A binder at this site on the SgcJ/EcaC family oxidoreductase from Sphingomonadales faces mixed chemistry. Nonpolar side chains lie among charged groups and exposed backbone, and polar atoms that lose water on burial need new partners. The binder here is an antibody Fv. All structures and outcomes described are model predictions, and none is a measurement.

Target: MRMFSPCWAVIPAAIVFTSPCGAASTGEIASAKVRQAAAAMDAAWDRADPAAMAALFADEATIQAGPNSVLEGRAAIHAFFKRDFDTRPALLRHVSELRRVDMITPDLALVDKVVRIEQQDSEGRWEALRTFLNATIMKRVTGVWKVRAVRAHVIPN

Starting Fv: VH: QVQLQQSGAEVKKPGESLKISCKGSGYTFTNFYIGWVRQMPGKGLEWMGIIDPDDSDTRYSPSFQGQVTISADKSISTAYMQWSSLKASDTAMYYCARYLFTKKKKKKKKSSNDKTIWGQGTMVTVSS VL: DIQMTQSPSTLSASVGDRVTITCRASQSFLVVVAWYQQKPGKAPKLLIYQNTKLASGVPSRFSGSESGTEFTLTISSLQPDDFATYYCQQLMKYPFTFGQGTKLEIK

Structure prediction before any mutation:
């Protein structure tokens, strides 16, 4: 739910002033930067670059997919992707579709996205092997948007 | 068509060396991984390891690391498995398999090789 | 390493029966499974790849399904040619472990 602040209060005296309603412009700029930061994950994953992946996360970030495991902190996330990329034989790609960006505060956003992990079939067409619905918290740290938390759920392809 | 032809059956004594082969034909050999699978008499399938024949990048199951050598000669479309010193417990059927997936981007074309292909197997008997 | 636990180890059935063979992966993340049929003295034959896709030339009575960490091979109406040993294999991450196998026997 988004609340709009009025640009100005009504004053009985005949004082007319223009309030800057550019707060929506500031929110739109932040939303665009969040979308840009969220999209960078596809490229790092597709390059199989564990350092680039880890750099997208805040220091205390967590990743949980299903009930079994939680990766806690950037170091654990880096180690996980290093192992995952080192043991991955097939050419895969990570495709994100952002569904919603909720700016909770100027420095905190909730991002809903659908992620497909895809592999080529025998005719070179990309097909989804697994599809995830991700709830993602993004946090602005020293002017840079970082992933603070990911909760991933498998959904039907 | 697409096939993997393995070398013939082997009867060996403990301590002898052995190199068996798996020759691919009917496809671009360097575009697909070749894996090796052991089946001991009356037992299930055991994955031993895999090679990318294009650059010889090789990975082993932990159970077989240091026990065998997997290699390939791409100029003759052939993969190999080699023992430096056979044991009686190496008595088994050995299969090579070309996996369906590839690490290279495929060209868009009609293809008749969209399934995993197995070699016919090489029986290795090691007895004293 | 991803372990594949296959069950049952032996299954007795009659022609015409519906049978189901299950493999459970030890991890809940991305897992890609193939299913094979093996007859005595013969190399394995691919039935199902990428969890659910039927290999060319395989009869449509064979199907694969997945749910979480469970993968199933189903034969909808068993034929005499289907009595064999069946294996699953995960193909996502090294090592590419096999299940222990299921011997499908005639009643």
């Amino acid at each position: 739910m988004r609340m709009f602040s009025p640009c100005w209060a009504v004053i009985p005296a005949a004082i007319v002033f223009t309030s800057p309603c550019g707060a929506a412009s500031t929110g739109e700029i932040a939303s665009a930067k969040v979308r840009q930061a969220a999209a960078a994950m596809d490229a790092a994953w597709d390059r199989a670059d564990p350092a680039a992946m880890a750099a997208l996360f805040a220091d205390e970030a967590t990743i949980q997919a299903g009930p079994n495991s939680v990766l806690e902190g950037r170091a654990a996330i880096h180690a996980f992707f290093k192992r995952d990329f080192d043991t991955r034989p097939a050419l895969l790609r990570h495709v994100s579709e952002l569904r919603r960006v909720d700016m909770i505060t100027p420095d905190l956003a909730l991002v809903d996205k659908v992620v497909r992990i895809e592999q080529q079939d025998s005719e070179g067409r990309w097909e989804a092997l697994r599809t995830f619905l991700n709830a993602t918290i993004m946090k602005r740290v020293t002017g840079v948007w970082k992933v603070r938390a990911v909760r991933a759920h498998v959904i039907p392809n | 068509q697409v096939q993997l032809q393995q070398s013939g059956a082997e009867v060996k004594k403990p301590g002898e060396s052995l190199k068996i082969s798996c020759k691919g034909s009917g496809y671009t050999f360097t575009n697909f991984y070749i894996g090796w699978v052991r089946q001991m008499p009356g037992k299930g399938l055991e994955w031993m390891g895999i090679i990318d024949p294009d650059d010889s990048d090789t990975r082993y199951s932990p159970s077989f690391q240091g026990q065998v050598t997997i290699s390939a000669d791409k100029s003759i479309s052939t993969a190999y498995m080699q023992w430096s010193s056979l044991k009686a417990s190496d008595t088994a059927m050995y299969y090579c398999a070309r996996y369906l997936f590839t690490k290279k981007k495929k060209k868009k074309k009609k293809s008749s090789n969209d399934k995993t292909i197995w070699g016919q197997g090489t029986m290795v008997t090691v007895s004293s | 390493d991803i372990q594949m636990t296959q069950s049952p180890s032996t299954l007795s059935a009659s022609v015409g029966d519906r049978v189901t063979i299950t493999c459970r992966a030890s991890q809940s993340f991305l897992v890609v499974v193939a299913w094979y049929q093996q007859k005595p003295g013969k190399a394995p034959k691919l039935l199902i790849y990428q969890n659910t896709k039927l290999a060319s030339g395989v009869p449509s009575r064979f199907s694969g399904s997945e749910s979480g960490t469970e993968f199933t091979l189903t034969i909808s109406s068993l034929q005499p040619d289907d009595f064999a040993t069946y294996y699953c294999q995960q193909l996502m991450k090294y090592p590419f472990t096999f299940g222990q196998g299921t011997k499908l026997e005639i009643k």

Binder residues carry HC (heavy chain) or LC (light chain) and are numbered sequentially along each chain. Residues without a prefix belong to the target. Each mutant is made from, and compared with, the parent sequence, meaning the best design so far.

## Mutant 1

LC L30->Y in CDR-L1, together with LC L91->F in CDR-L3, is predicted to diminish binding. The leucine at LC 30 rests against I117 and R130, whereas tyrosine keeps I117 and trades R130 for W45 and F132. LC 91 has no stable target contact in either form. Either ring could be responsible, and neither is kept.

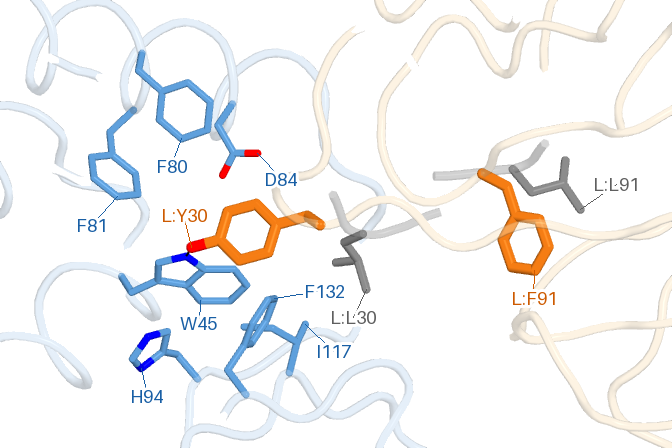
LC L30->Y and LC L91->F, with old side chains gray, new ones orange, and target residues including W45, I117 and F132 blue. Here and below, any dashes link polar atoms that lie close in one sampled model; the text follows the consensus of the predictions, so the two can differ.

## Mutant 2

The CDR-H3 pair HC K109->S and HC D114->N is computed to be favorable. HC 109 only grazes S122 and E123 before and after, while HC 114 exchanges packing against S122 for a glancing contact with Q119. These contacts do not explain the gain. Both replacements enter the parent sequence.

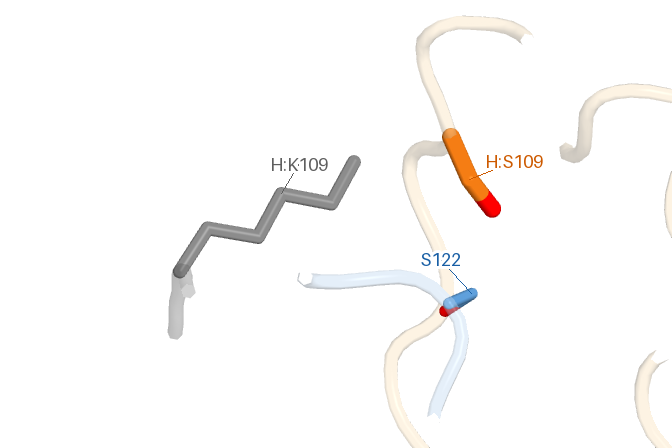
HC K109->S beside S122, with the old binder overlaid on the new pose.

## Mutant 3

With HC F101->Y and HC S112->F in CDR-H3, the Fv is expected to be a weaker binder. The HC 101 ring moves from D121 and S122 to Q119 and L129, and HC 112 loses its backbone hydrogen bond to S122. Releasing that target loop may be the cost. Both replacements are dropped.

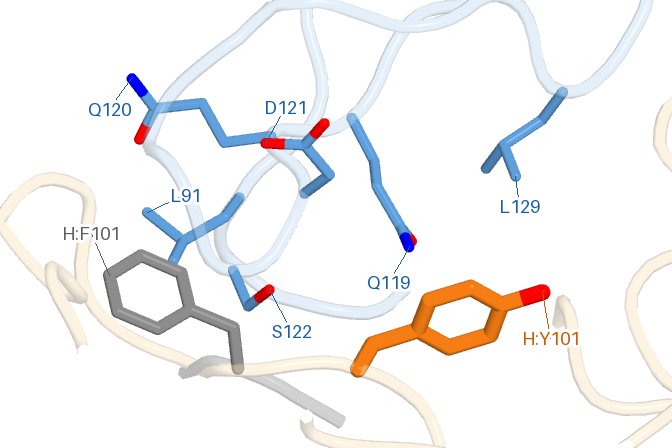
HC F101->Y with Q119, D121, S122 and L129.

## Mutant 4

LC L30->T is predicted to be deleterious. Leucine packs against I117 and R130, but the shorter, more polar threonine only brushes R130 and F132. This suggests that the patch needs leucine's nonpolar reach, and leucine stays.

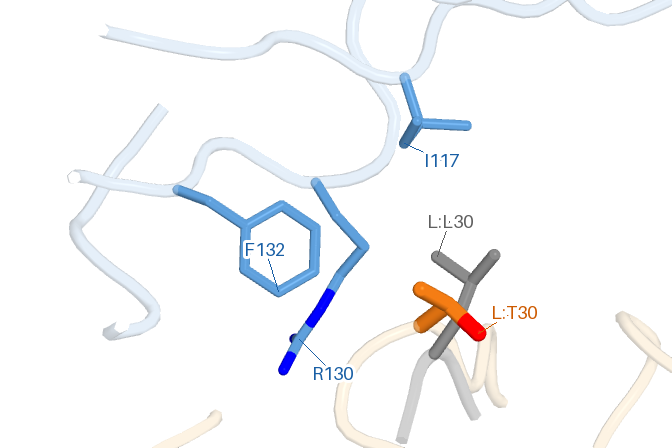
LC L30->T with I117, R130 and F132.

## Mutant 5

HC K103->F in CDR-H3 is computed to be unfavorable. Lysine lies loosely along F85 and the R88 to L91 loop. Phenylalanine settles against P89, but HC Y33 loses its hydrogen bond to the P89 backbone. The rigid ring may disturb the fit around this loop, and lysine is retained.

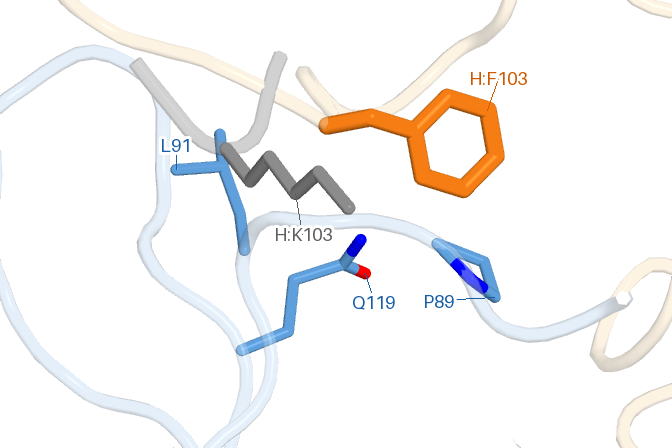
HC K103->F near P89, L91 and Q119, with the old binder overlaid on the new pose.

## Mutant 6

Combining HC F32->H in CDR-H1 with LC F29->L in CDR-L1 is predicted to boost binding. Neither residue at HC 32 engages the target steadily. Leucine at LC 29 keeps the A65 contact and adds F132. Elsewhere, HC L100 and HC K103 close onto A90, and HC N114 hydrogen bonds to the Q120 backbone. The Fv may seat better overall, though the credit cannot be divided. Both replacements are carried forward.

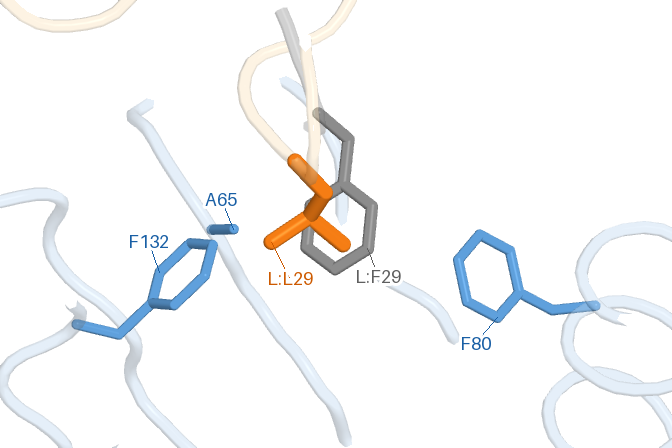
LC F29->L with A65, F80 and F132.

## Mutant 7

HC L100->E in CDR-H3 plus LC L91->T is predicted to be deleterious. Glutamate gives up leucine's packing against A90, while LC 91 remains at the fringe of P89. HC F101 and HC K105 gain packing, but HC K103 and HC N114 lose hydrogen bonds to the R88 backbone and Q119, respectively. A carboxylate may suit this nonpolar spot poorly. The parent sequence stands.

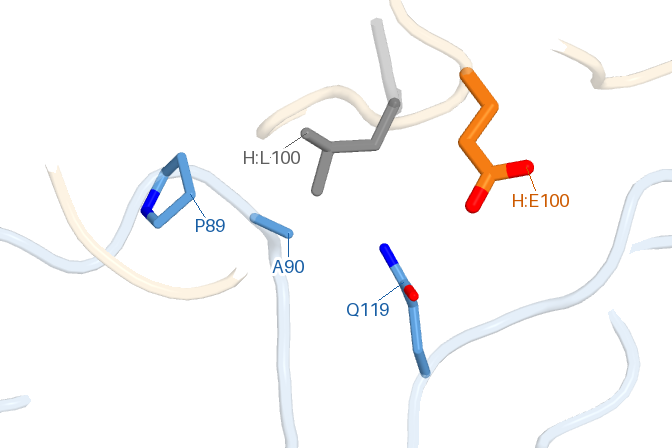
HC L100->E with P89, A90 and Q119.

## Mutant 8

The mutant carrying HC K108->H in CDR-H3 and LC V31->E in CDR-L1 is expected to be a much weaker binder. HC 108 loses its faint contact with S122 and E123. LC 31 keeps its backbone hydrogen bond to R130, with no salt bridge from the new acid. The pose shifts, separating HC Y33 from P89 and HC L100 from A90, which plausibly accounts for the drop. Neither replacement is kept.

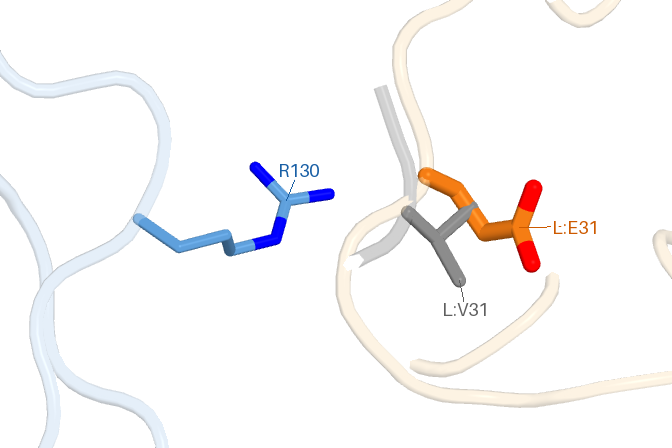
LC V31->E beside R130.

## Mutant 9

HC K103->G with LC V32->G in CDR-L1 is computed to be strongly unfavorable. In the current parent sequence, the lysine hydrogen bonds to the R88 backbone and lies against P89 and A90; glycine merely skims L91. LC 32 loses its light touch on L129, and LC V31 its backbone bond to R130. Glycines may also loosen both loops, and new contacts elsewhere apparently fail to compensate. Both are discarded.

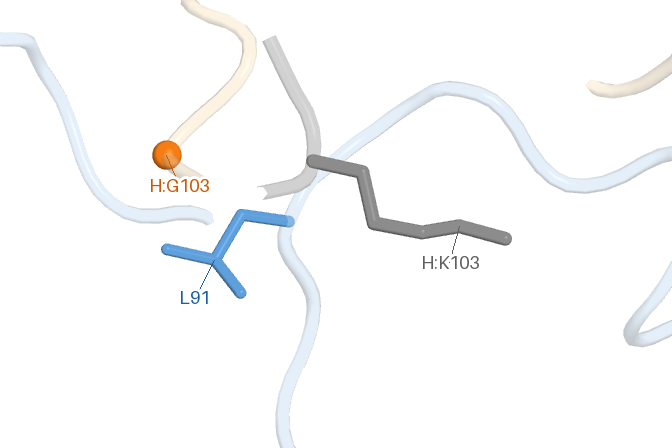
HC K103->G near L91, with the old binder overlaid on the new pose.

## Mutant 10

Together, HC K103->I and HC N114->A are predicted to diminish binding sharply. Isoleucine still meets P89 but loses A90 and the bond to the R88 backbone. Alanine forfeits asparagine's hydrogen bonds to Q119 and the Q120 backbone. Removing these polar groups is the likely cost, in unknown shares, and the parent sequence is unchanged.

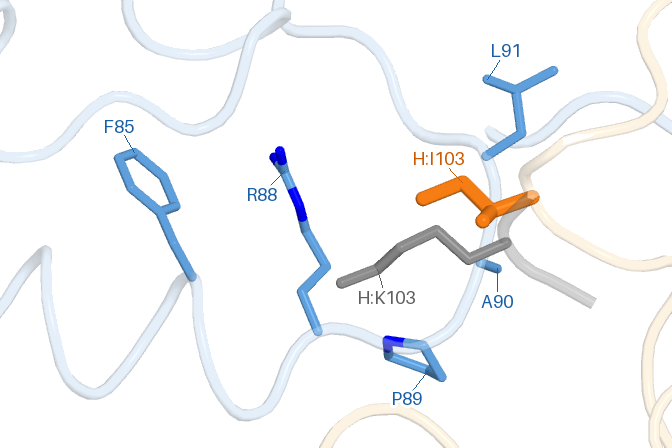
HC K103->I with R88, P89, A90 and L91.

## Mutant 11

LC N51->W in CDR-L2 is predicted to be neutral. Asparagine hardly reaches L129 and R130, whereas tryptophan presses against both and against N157. However, hydrogen bonds from the LC V31 backbone to R130 and from LC Q50 to E127 disappear, perhaps cancelling the added packing. Asparagine stays.

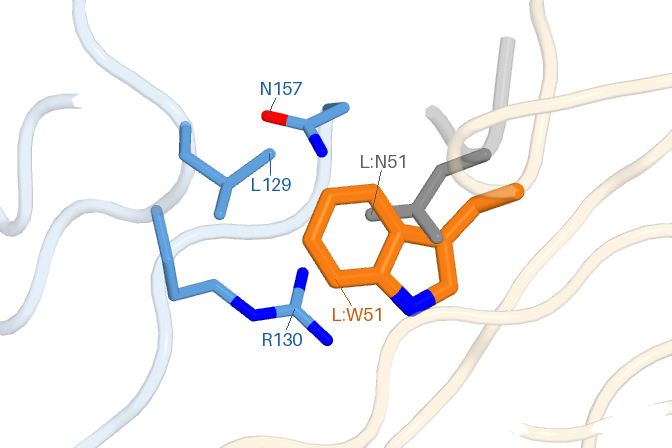
LC N51->W with L129, R130 and N157.

## Mutant 12

LC S28->P in CDR-L1 is computed to be unfavorable. Serine sits lightly against A65, G66, R130 and V154, while proline retains only the marginal R130 contact. The bond between LC Q50 and E127 also goes. Proline lacks a hydroxyl and restricts the backbone, either of which could matter. It is not adopted.

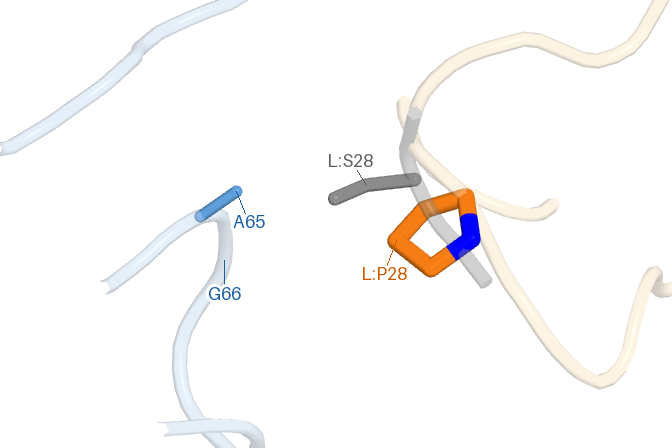
LC S28->P with A65 and G66.

## Mutant 13

LC K93->N in CDR-L3 is predicted to be beneficial. Lysine lies against D84 and forms a salt bridge with it. Asparagine instead hydrogen bonds to the D84 backbone and side chain and to T87, against which it also packs. Elsewhere, LC M92 gains R88, HC K103 gains L91 and LC Q50 switches from E127 to Q119, while LC K53 loses its E127 salt bridge. A short amide that both donates and accepts hydrogen bonds seems to fit this helix end better than a long cation. It joins the parent sequence.

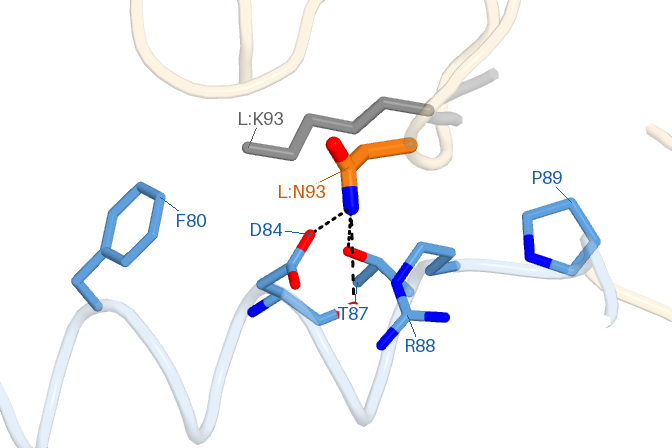
LC K93->N with D84, T87 and R88.

## Mutant 14

With LC N93->Q, the Fv is expected to be a far weaker binder. Glutamine keeps a hydrogen bond to the D84 side chain but loses the D84 backbone and T87. LC M92 also leaves R88, and HC S109 loses its backbone bond with S122. One extra methylene probably puts the amide out of register, so asparagine remains.

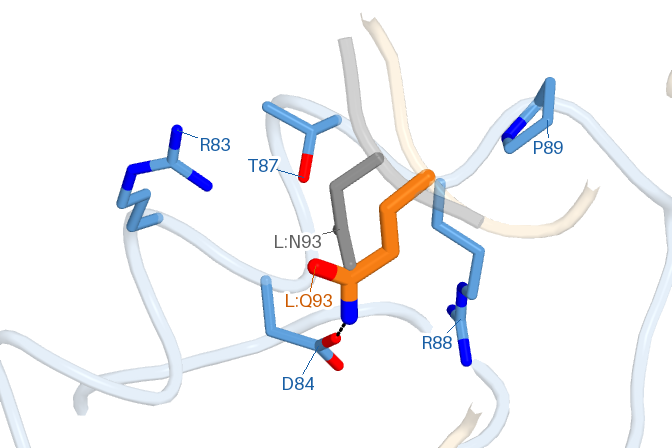
LC N93->Q with R83, D84 and T87.

## Mutant 15

LC S28->P combined with LC N93->M is predicted to be highly deleterious. Serine's hydrogen bond to the A65 backbone, present in this parent sequence, gives way to simple packing. Methionine rests on D84 without any of asparagine's hydrogen bonds. Nonpolar contact appears to be a poor substitute, and neither replacement is kept.

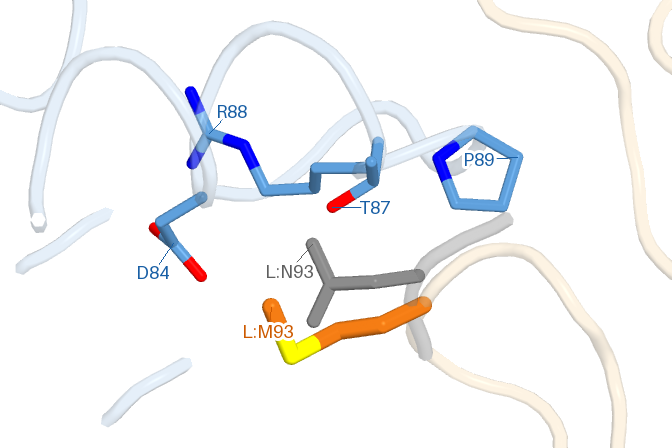
LC N93->M with D84, T87 and R88.

## Final design

The best design is mutant 13, which carries HC F32->H, HC K109->S, HC D114->N, LC F29->L and LC K93->N. It is expected to be a much stronger binder than the starting Fv, and its interface is modelled with confidence.

Final Fv: VH: QVQLQQSGAEVKKPGESLKISCKGSGYTFTNHYIGWVRQMPGKGLEWMGIIDPDDSDTRYSPSFQGQVTISADKSISTAYMQWSSLKASDTAMYYCARYLFTKKKKKKSKSSNNKTIWGQGTMVTVSS VL: DIQMTQSPSTLSASVGDRVTITCRASQSLLVVVAWYQQKPGKAPKLLIYQNTKLASGVPSRFSGSESGTEFTLTISSLQPDDFATYYCQQLMNYPFTFGQGTKLEIK

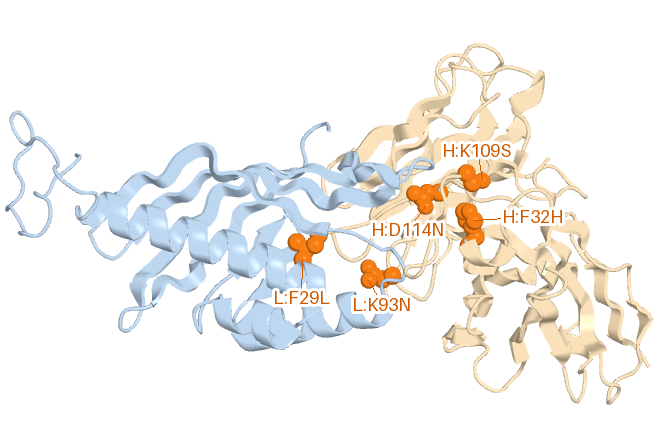
The final complex, with the target pale blue, the binder pale orange and side chains that differ from the start as orange spheres.

## What the target wants

The predictions favor well-placed hydrogen bonds from D84 to P89, surrounded by nonpolar packing. Asparagine is the preferred residue among those tried at LC 93. Lysine suits HC 103, where it reaches the R88 backbone and lies along P89 to L91. HC Y33, HC R59 and LC Y94 also bond to this stretch of backbone, while the rings of HC Y33, LC Y94 and LC F96 join HC L100 around P89.

On the strands, the models favor leucine at LC 30 against I117 and R130, and serine at LC 28 beside A65. LC L29 packs nearby, and HC N114 and HC S109 hydrogen bond to Q119 and S122, respectively, though none of these three is tested alone.

The predictions argue against a longer amide at LC 93, threonine at LC 30, proline at LC 28 and phenylalanine at HC 103. Evidence against loop glycines and new glutamates comes only from paired replacements. Extra bulk brings no predicted benefit here when it comes at the price of hydrogen bonds.